Side-chain edits in an antibody Fv against the GGA3 GAE domain

Target, the GAE domain of human ADP-ribosylation factor-binding protein GGA3: SSALPVTAYDKNGFRILFHFAKECPPGRPDVLVVVVSMLNTAPLPVKSIVLQAAVPKSMKVKLQPPSGTELSPFSPIQPPAAITQVMLLANPLKEKVRLRYKLTFALGEQLSTEVGEVDQFP

Starting Fv: VH: QVQLVQSGAEVKKPGASVKVSCKASGYDFTDNYIEWVRQAPRQGLEWMGEIFPDYGEIRLNQKFKDRVTMTRDTSTSTVYMELSSLRSEDTAVYYCARDDQRFYIVYWGQGTLVTVSS VL: DIVMTQTPLSLSVTPGQPASISCRSSQSLLLSSGYTLLYWYLHKPGQPPQLLIYEASNRASGVPDRFSGSGSGTDFTLKISRVEAEDVGVYYCMQDRRYPYTFGGGTKVEIK

Predicted structure:
């Protein structure tokens, strides 16, 4: 079974979750596939969203293009808007993962930067 | 080894445009933002904007939004910054730069002198 | 825009003596995660800028330990414990907490 999702960021109604696929890509048992989901439960839109990731030198991380860069405001009569983005993490030495991320976005009119770390990887 | 190699110096007249190139090597070109920073004579450093080469996301200093275009060519690992409607105060050294894996701007091109004179 | 104010505008320092440069931001550079998005660069004539200090207090790779950064929130200091000839240039603080990224006005350090 797959590991439980991990919350990477959760402030002001803007949430980013990491979901871990149980299967590796064909021929790459060293690669963990992470599906990043981004959700907005705030009454304001979240725009100009960019996520960057970095891992230790023994590993390699690549983010594929996201499904979008904007999330509409939350409405109680509709499901929350979502963005998905695939992350591929090669960890050939099977070492403990500590991922640093940089997240930029606008909430309202201000484009701001957030930096954090995630270490709860399977 | 990460390298950013910029196009050579340019002399332009007021009202013209200049396009500065920045060729990246030694890493996956699509992994990092490229920043543009300039310095006019006897002035400080001024951030102009950035581009994410993978999907072309651009953020600009509002001061330049109507005059700056940033593009990239992933097949040649090159970003371009074009500044239009040049004025004498645009005379400056223009740098491209890239972050390291901790997102700090560390790798800088050699700089491109653009001189605007009549 | 976050305004970055550096003092002094210039320093003339006897070799081997300490130097201290101050930087004040118009808004806090501290994230709720605890990171402080303040950087120090050295710009020597004829060279591109060189990162000295990241996140207010951490030395970049290859930077001598005579350089140290301190401060949090809005008030920051770069210290050079013992100035050497190779330290000549213009020092800038920089923030990337909010767009546009902004630099301080610079502090020119010279040997007298």
């Amino acid at each position: 079974s797959s590991a439980l999702p991990v919350t990477a960021y959760d402030k002001n109604g803007f949430r980013i979750l990491f979901h871990f696929a149980k299967e590796c890509p064909p021929g790459r048992p060293d690669v963990l596939v992470v599906v990043v989901s981004m959700l907005n439960t705030a009454p304001l839109p979240v725009k100009s969203i960019v996520l960057q990731a970095a891992v230790p030198k023994s590993m390699k991380v690549k983010l594929q293009p996201p499904s979008g860069t904007e999330l509409s405001p939350f409405s109680p009569i509709q499901p929350p808007a979502a963005i998905t983005q695939v992350m591929l993490l090669a960890n050939p030495l099977k070492e403990k993962v500590r991922l640093r991320y940089k997240l930029t976005f606008a909430l309202g009119e201000q484009l701001s930067t957030e930096v954090g770390e995630v270490d709860q990887f399977p | 080894q990460v390298q950013l190699v910029q196009s050579g110096a340019e002399v332009k007249k007021p009202g013209a445009s200049v396009k500065v190139s920045c060729k990246a090597s030694g890493y996956d070109f699509t992994d990092n933002y490229i920043e543009w920073v300039r310095q006019a004579p006897r002035q400080g450093l001024e951030w102009m904007g950035e581009i994410f080469p993978d999907y072309g996301e651009i953020r600009l200093n509002q001061k330049f939004k109507d005059r700056v275009t940033m593009t990239r060519d992933t097949s040649t690992s090159t970003v371009y910054m074009e500044l239009s409607s040049l004025r004498s105060e645009d005379t400056a050294v223009y740098y491209c730069a890239r972050d390291d894996q901790r997102f700090y701007i560390v790798y800088w091109g050699q700089g491109t002198l653009v001189t605007v004179s009549s | 825009d976050i305004v970055m104010t550096q003092t002094p505008l210039s320093l003339s320092v006897t070799p081997g003596q300490p130097a201290s440069i101050s930087c004040r931001s118009s808004q806090s550079l501290l994230l709720s995660s605890g990171y402080t998005l303040l950087y120090w660069y050295l710009h020597k004539p004829g060279q591109p800028p060189q990162l000295l200090i990241y996140e207010a207090s951490n030395r970049a790779s290859g930077v001598p330990d005579r350089f140290s950064g301190s401060g949090s929130g809005t008030d920051f200091t770069l210290k050079i414990s013992r100035v050497e000839a190779e330290d000549v240039g213009v020092y800038y603080c920089m923030q990337d907490r909010r767009y546009p990224y902004t630099f301080g006005g610079g502090t020119k350090v010279e040997i007298k």

The site lay mainly on target strands, running from V50, Q52 and A54 across R100, K102 and T104 to Q110 through E117. Antibody residues are marked HC (heavy chain) or LC (light chain), target residues are unmarked, and numbering is sequential along each chain. Initially, HC F103 lay between the Q52 and K102 strands, HC D31 paired with K60 and K62, and LC E55 and LC D96 formed salt bridges with R100 and K102, respectively. All structures and binding effects here were computed, and none was tested experimentally.

Each trial modified the reference, meaning the best design so far, and its edits were carried forward only where stated.

Trial 1 made HC Y104W and LC Y35Q, and recognition of the target was predicted to deteriorate sharply. HC Y104 had hydrogen-bonded to R100, while LC Y35 had rested against R100 and V115 and bonded to E117. The variant could not be placed reliably, so disruption around R100 was only a plausible explanation.

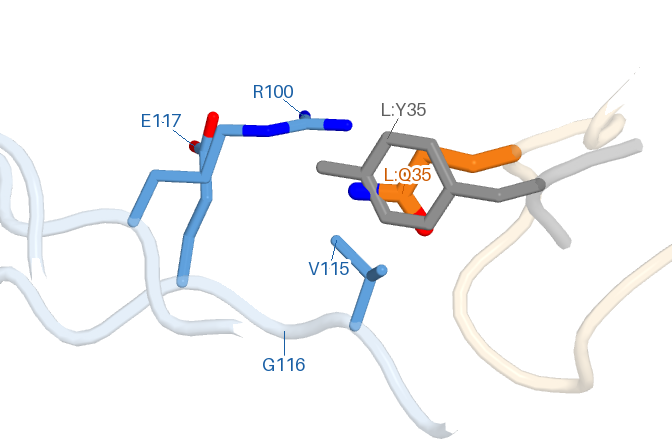
LC Y35Q near R100, V115 and E117, with the old side chain gray, the new one orange and target residues blue. In every panel, a dashed line is a polar contact in that particular model; only those that persist from model to model count as bonds in the text.

The short version for trial 2, HC Y55F with HC D99S: likely no change in binding. The phenylalanine kept the packing on P65 and P66 and added Q64, suggesting that the hydroxyl was dispensable. The serine gave up only a marginal contact with Q52.

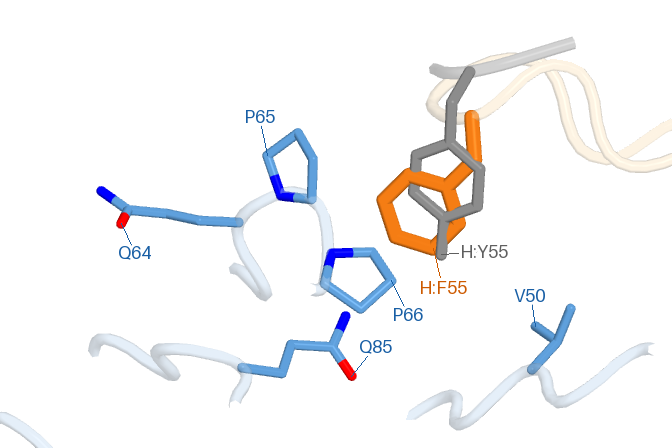
HC Y55F near Q64, P65 and P66.

In trial 3, the computed binding call for HC I58T with HC F103L was a loss. Neither residue at HC 58 engaged the target steadily. In a shifted pose, leucine retained A54, Y101 and K102 but lacked the ring's contacts with Q52, A53 and R100, probably filling that space less well.

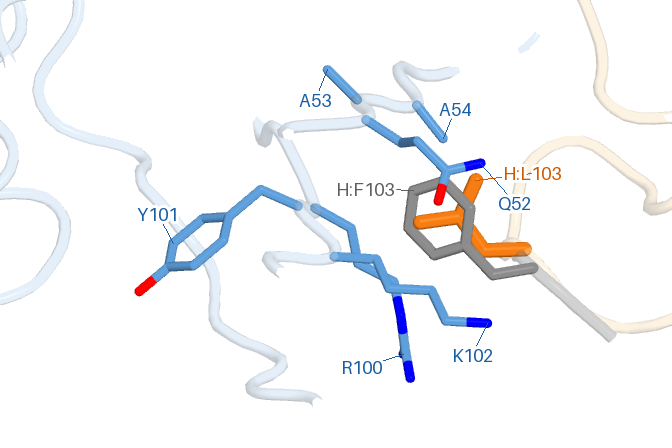
HC F103L among Q52 to A54 and R100 to K102.

The modelled outcome of HC Y33V with LC S33I, trial 4, was a complex about as stable as the reference. Valine surrendered most of the tyrosine's packing on V50 and Q52, but the pose shifted and HC F52 covered both. Isoleucine exchanged a hydrogen bond to the V115 backbone for packing on V115 and G116. These trades may have balanced out.

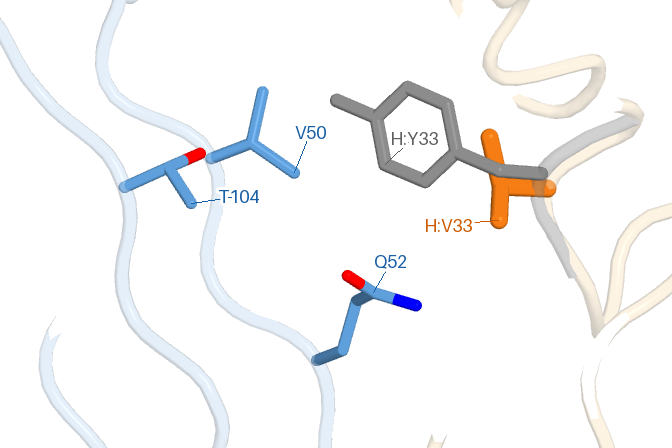
HC Y33V near V50, Q52 and T104.

Trial 5 assessed LC S33Y with LC Y99W, and predicted binding was far weaker than the reference's. The serine had bonded to the V115 backbone, and LC Y99 had lain against T104 and L111. Both replacements were larger, suggesting crowding, but no dependable arrangement emerged to confirm it.

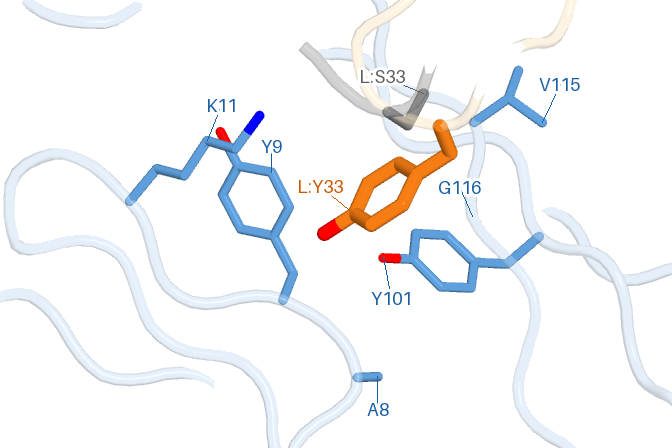
LC S33Y near Y9, K11 and V115.

The trial 6 variant, HC T30Q and HC F103M with LC R98H, was expected to bind less tightly than the reference. Glutamine lost the threonine's hydrogen bond to K62, flexible methionine missed the ring's contacts with A53 and A54, and histidine lost the arginine's bonds to Q110 and S112. The pose also moved, and no single edit could be blamed.

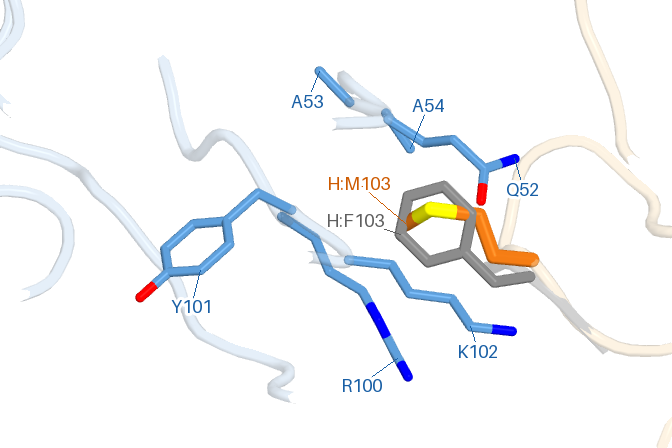
HC F103M among Q52 to A54 and R100 to K102.

With HC Y55L, HC R59M and HC F103D made in trial 7, recognition was predicted to deteriorate severely. The original residues had supplied, respectively, packing on P65 and P66, hydrogen bonds to the S48 backbone and T104, and the central ring. No trustworthy complex was obtained, though burying a charge in the ring's place would probably be costly.

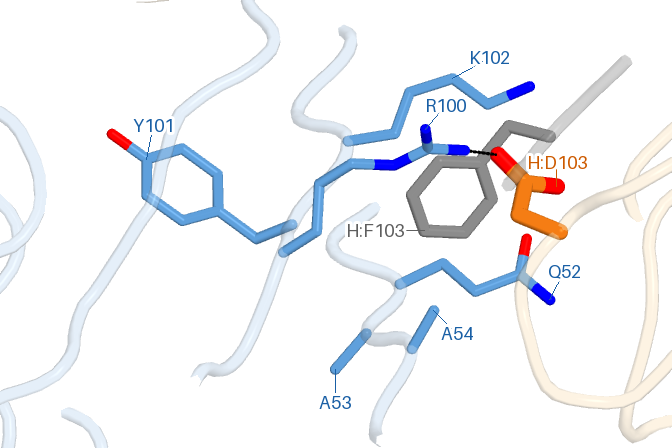
HC F103D among Q52 to A54 and R100 to K102.

For trial 8, HC Y33L with HC E57V, the short version was likely better binding. Leucine kept Q52 but released V50, while valine packed on V50, which the glutamate had only grazed. As the pose shifted, HC D99 gained a hydrogen bond to Q52 and HC Y55 reached T69, so the benefit may have been partly indirect. This variant became the reference.

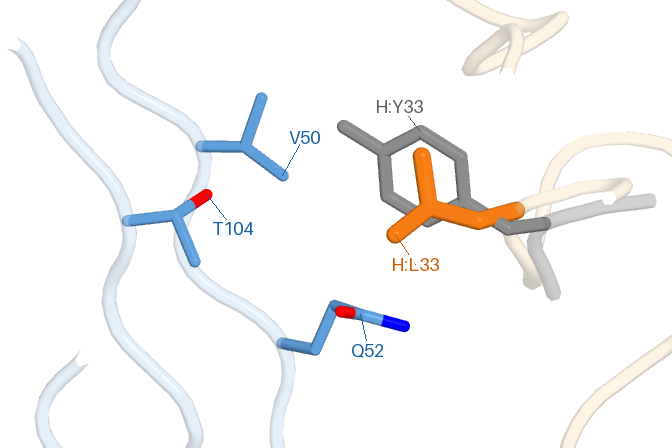
HC Y33L near V50, Q52 and T104.

The computed call for HC V57E with HC D99Q, trial 9, was a gain in binding. The restored glutamate now packed on both S48 and V50 and hydrogen-bonded to S48, which valine's side chain could not do. Glutamine kept the bond to Q52 without a charge, perhaps suiting that neutral amide better. LC Y99 also gained a backbone bond with L111. Both edits entered the reference.

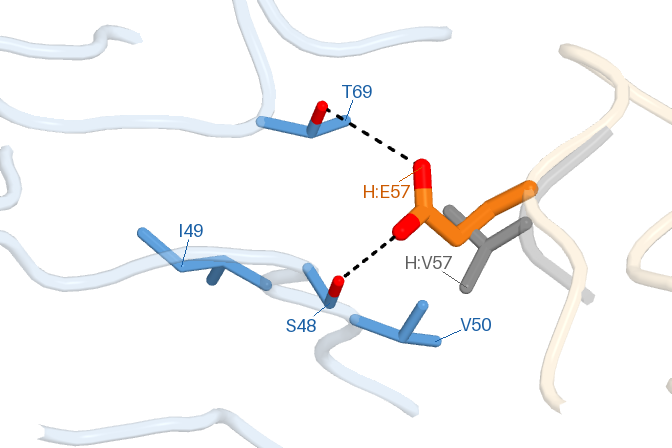
HC V57E near S48, V50 and T69.

In trial 10, HC D31F with LC L31A left the complex's predicted stability essentially unchanged. Phenylalanine replaced a salt bridge to K62 with packing, and alanine kept E114 but lost V115. HC D28 and HC T30 also let go of K62, while new contacts with V50, R100 and K11 may have compensated.

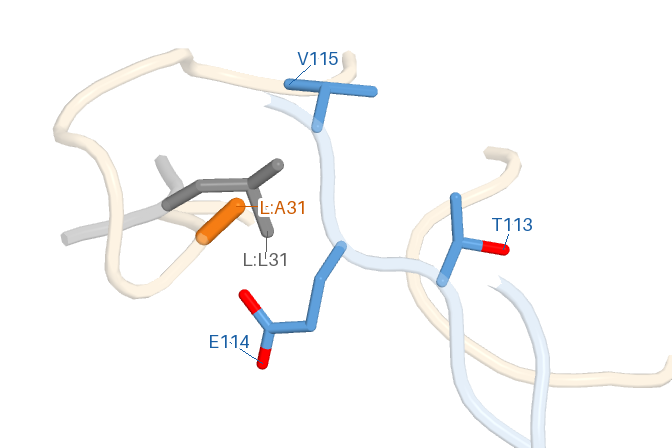
LC L31A near T113, E114 and V115.

Trial 11 assessed HC L33F, HC R102Y and LC D96E, and modelled binding was stronger than the reference's. Phenylalanine covered V50 as well as Q52. Tyrosine settled against A54, replacing an arginine that had only brushed A54 and R100, and possibly easing repulsion from the latter. Glutamate preserved the K102 salt bridge and the backbone bond to T113. Although some contacts disappeared, including the LC Y101 bond to K102, all three edits were carried forward, their separate contributions unresolved.

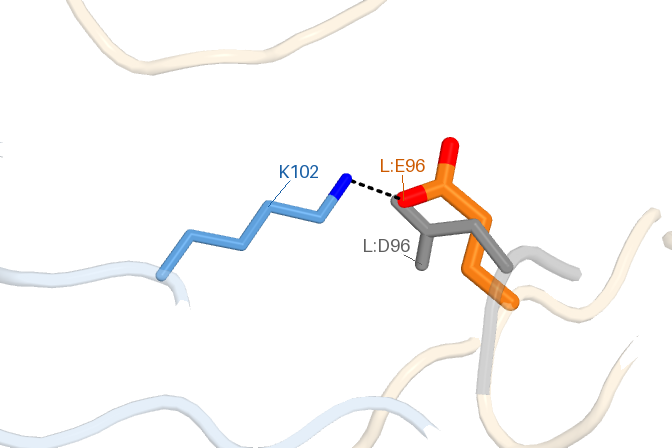
LC D96E beside K102.

The trial 12 variant, HC E57N with LC S33Y, was expected to hold the target less tightly than this new reference. The shorter asparagine lost the S48 hydrogen bond and only skimmed V50. Tyrosine abandoned the V115 backbone for Y9, K11 and the D10 backbone, contacts that apparently did not offset the losses.

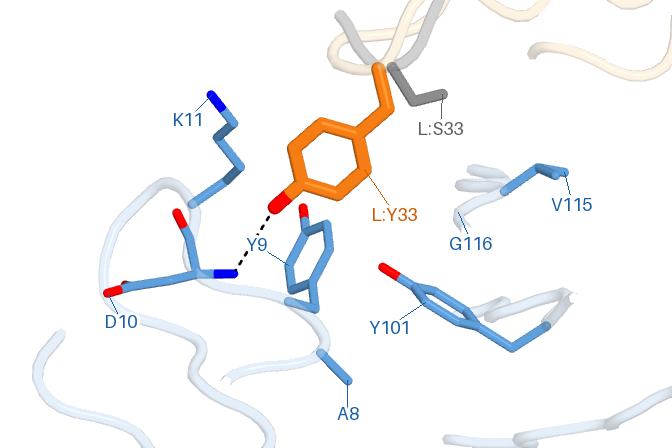
LC S33Y near Y9, D10, K11 and V115.

Once HC Q99S and LC R97L were made in trial 13, predicted recognition deteriorated. Leucine kept the backbone pairing with T113 and removed a positive charge near K11. Serine, however, lost the glutamine's bond to Q52, the likelier cost; in trial 2 there had been no such bond to lose. The backbone bond between LC Y99 and L111 also vanished.

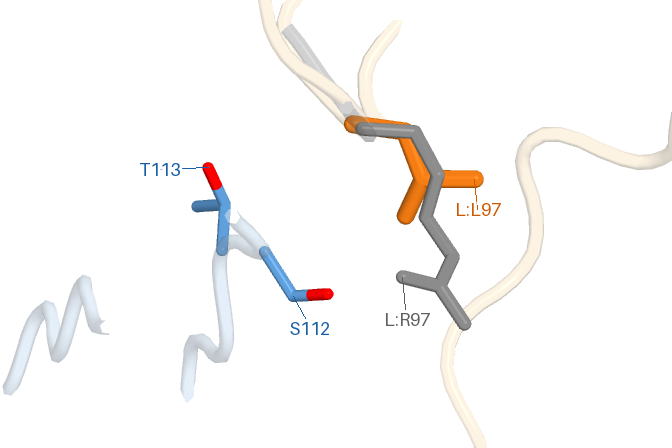
LC R97L beside S112 and T113.

The short version for trial 14, HC R59I with LC R98Q: likely much worse binding. Isoleucine still touched L111 but could not reproduce the hydrogen bonds to the S48 backbone and T104. Glutamine lost the S112 bond and most contact with Q110, and HC E57 moved from S48 to T69. The reach and hydrogen-bond donors of one or both arginines probably mattered.

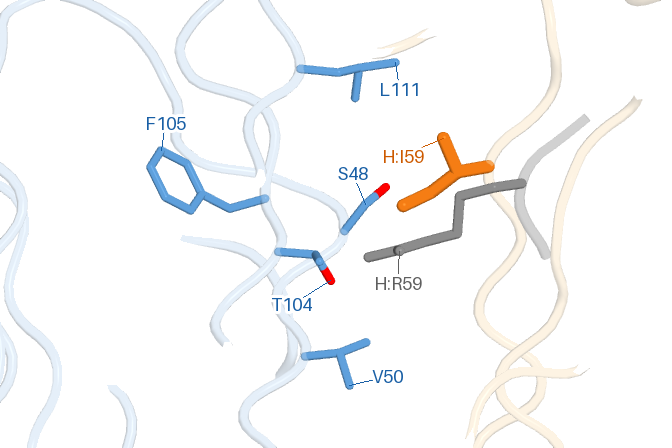
HC R59I near S48, T104 and L111.

The best design overall came from trial 11 and was predicted, with a confidently modelled interface, to bind far better than the start. It differed by HC Y33F, HC D99Q, HC R102Y and LC D96E.

Final Fv: VH: QVQLVQSGAEVKKPGASVKVSCKASGYDFTDNFIEWVRQAPRQGLEWMGEIFPDYGEIRLNQKFKDRVTMTRDTSTSTVYMELSSLRSEDTAVYYCARQDQYFYIVYWGQGTLVTVSS VL: DIVMTQTPLSLSVTPGQPASISCRSSQSLLLSSGYTLLYWYLHKPGQPPQLLIYEASNRASGVPDRFSGSGSGTDFTLKISRVEAEDVGVYYCMQERRYPYTFGGGTKVEIK

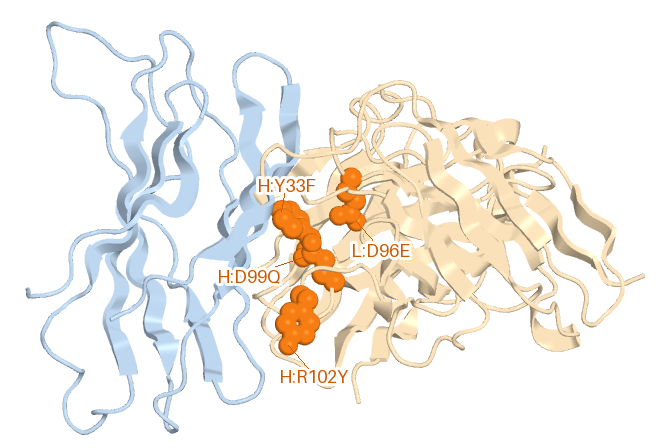
The final complex, with the target pale blue, the binder pale orange and side chains that differ from the start as orange spheres.

Taken together, the predictions favored an aromatic ring at HC 103 between the Q52 and K102 strands, supported by hydrophobic packing from HC 33 and HC 52 on V50 and Q52, and by tyrosine at HC 102 against A54. Around these they favored long polar side chains: HC E57 for S48, HC Q99 for Q52, HC R59 for S48 and T104, and LC R98 for S112. The best model also retained acids at LC 55 and LC 96 opposite R100 and K102, and tyrosines at HC 104 and LC 35.

HC 31 and LC 31 appeared more tolerant. The predictions disfavored nonaromatic replacements at HC 103, tyrosine at LC 33, and stripping hydrogen bonds from S48, Q52, T104 or S112, although each of these lessons came from edits made in combination.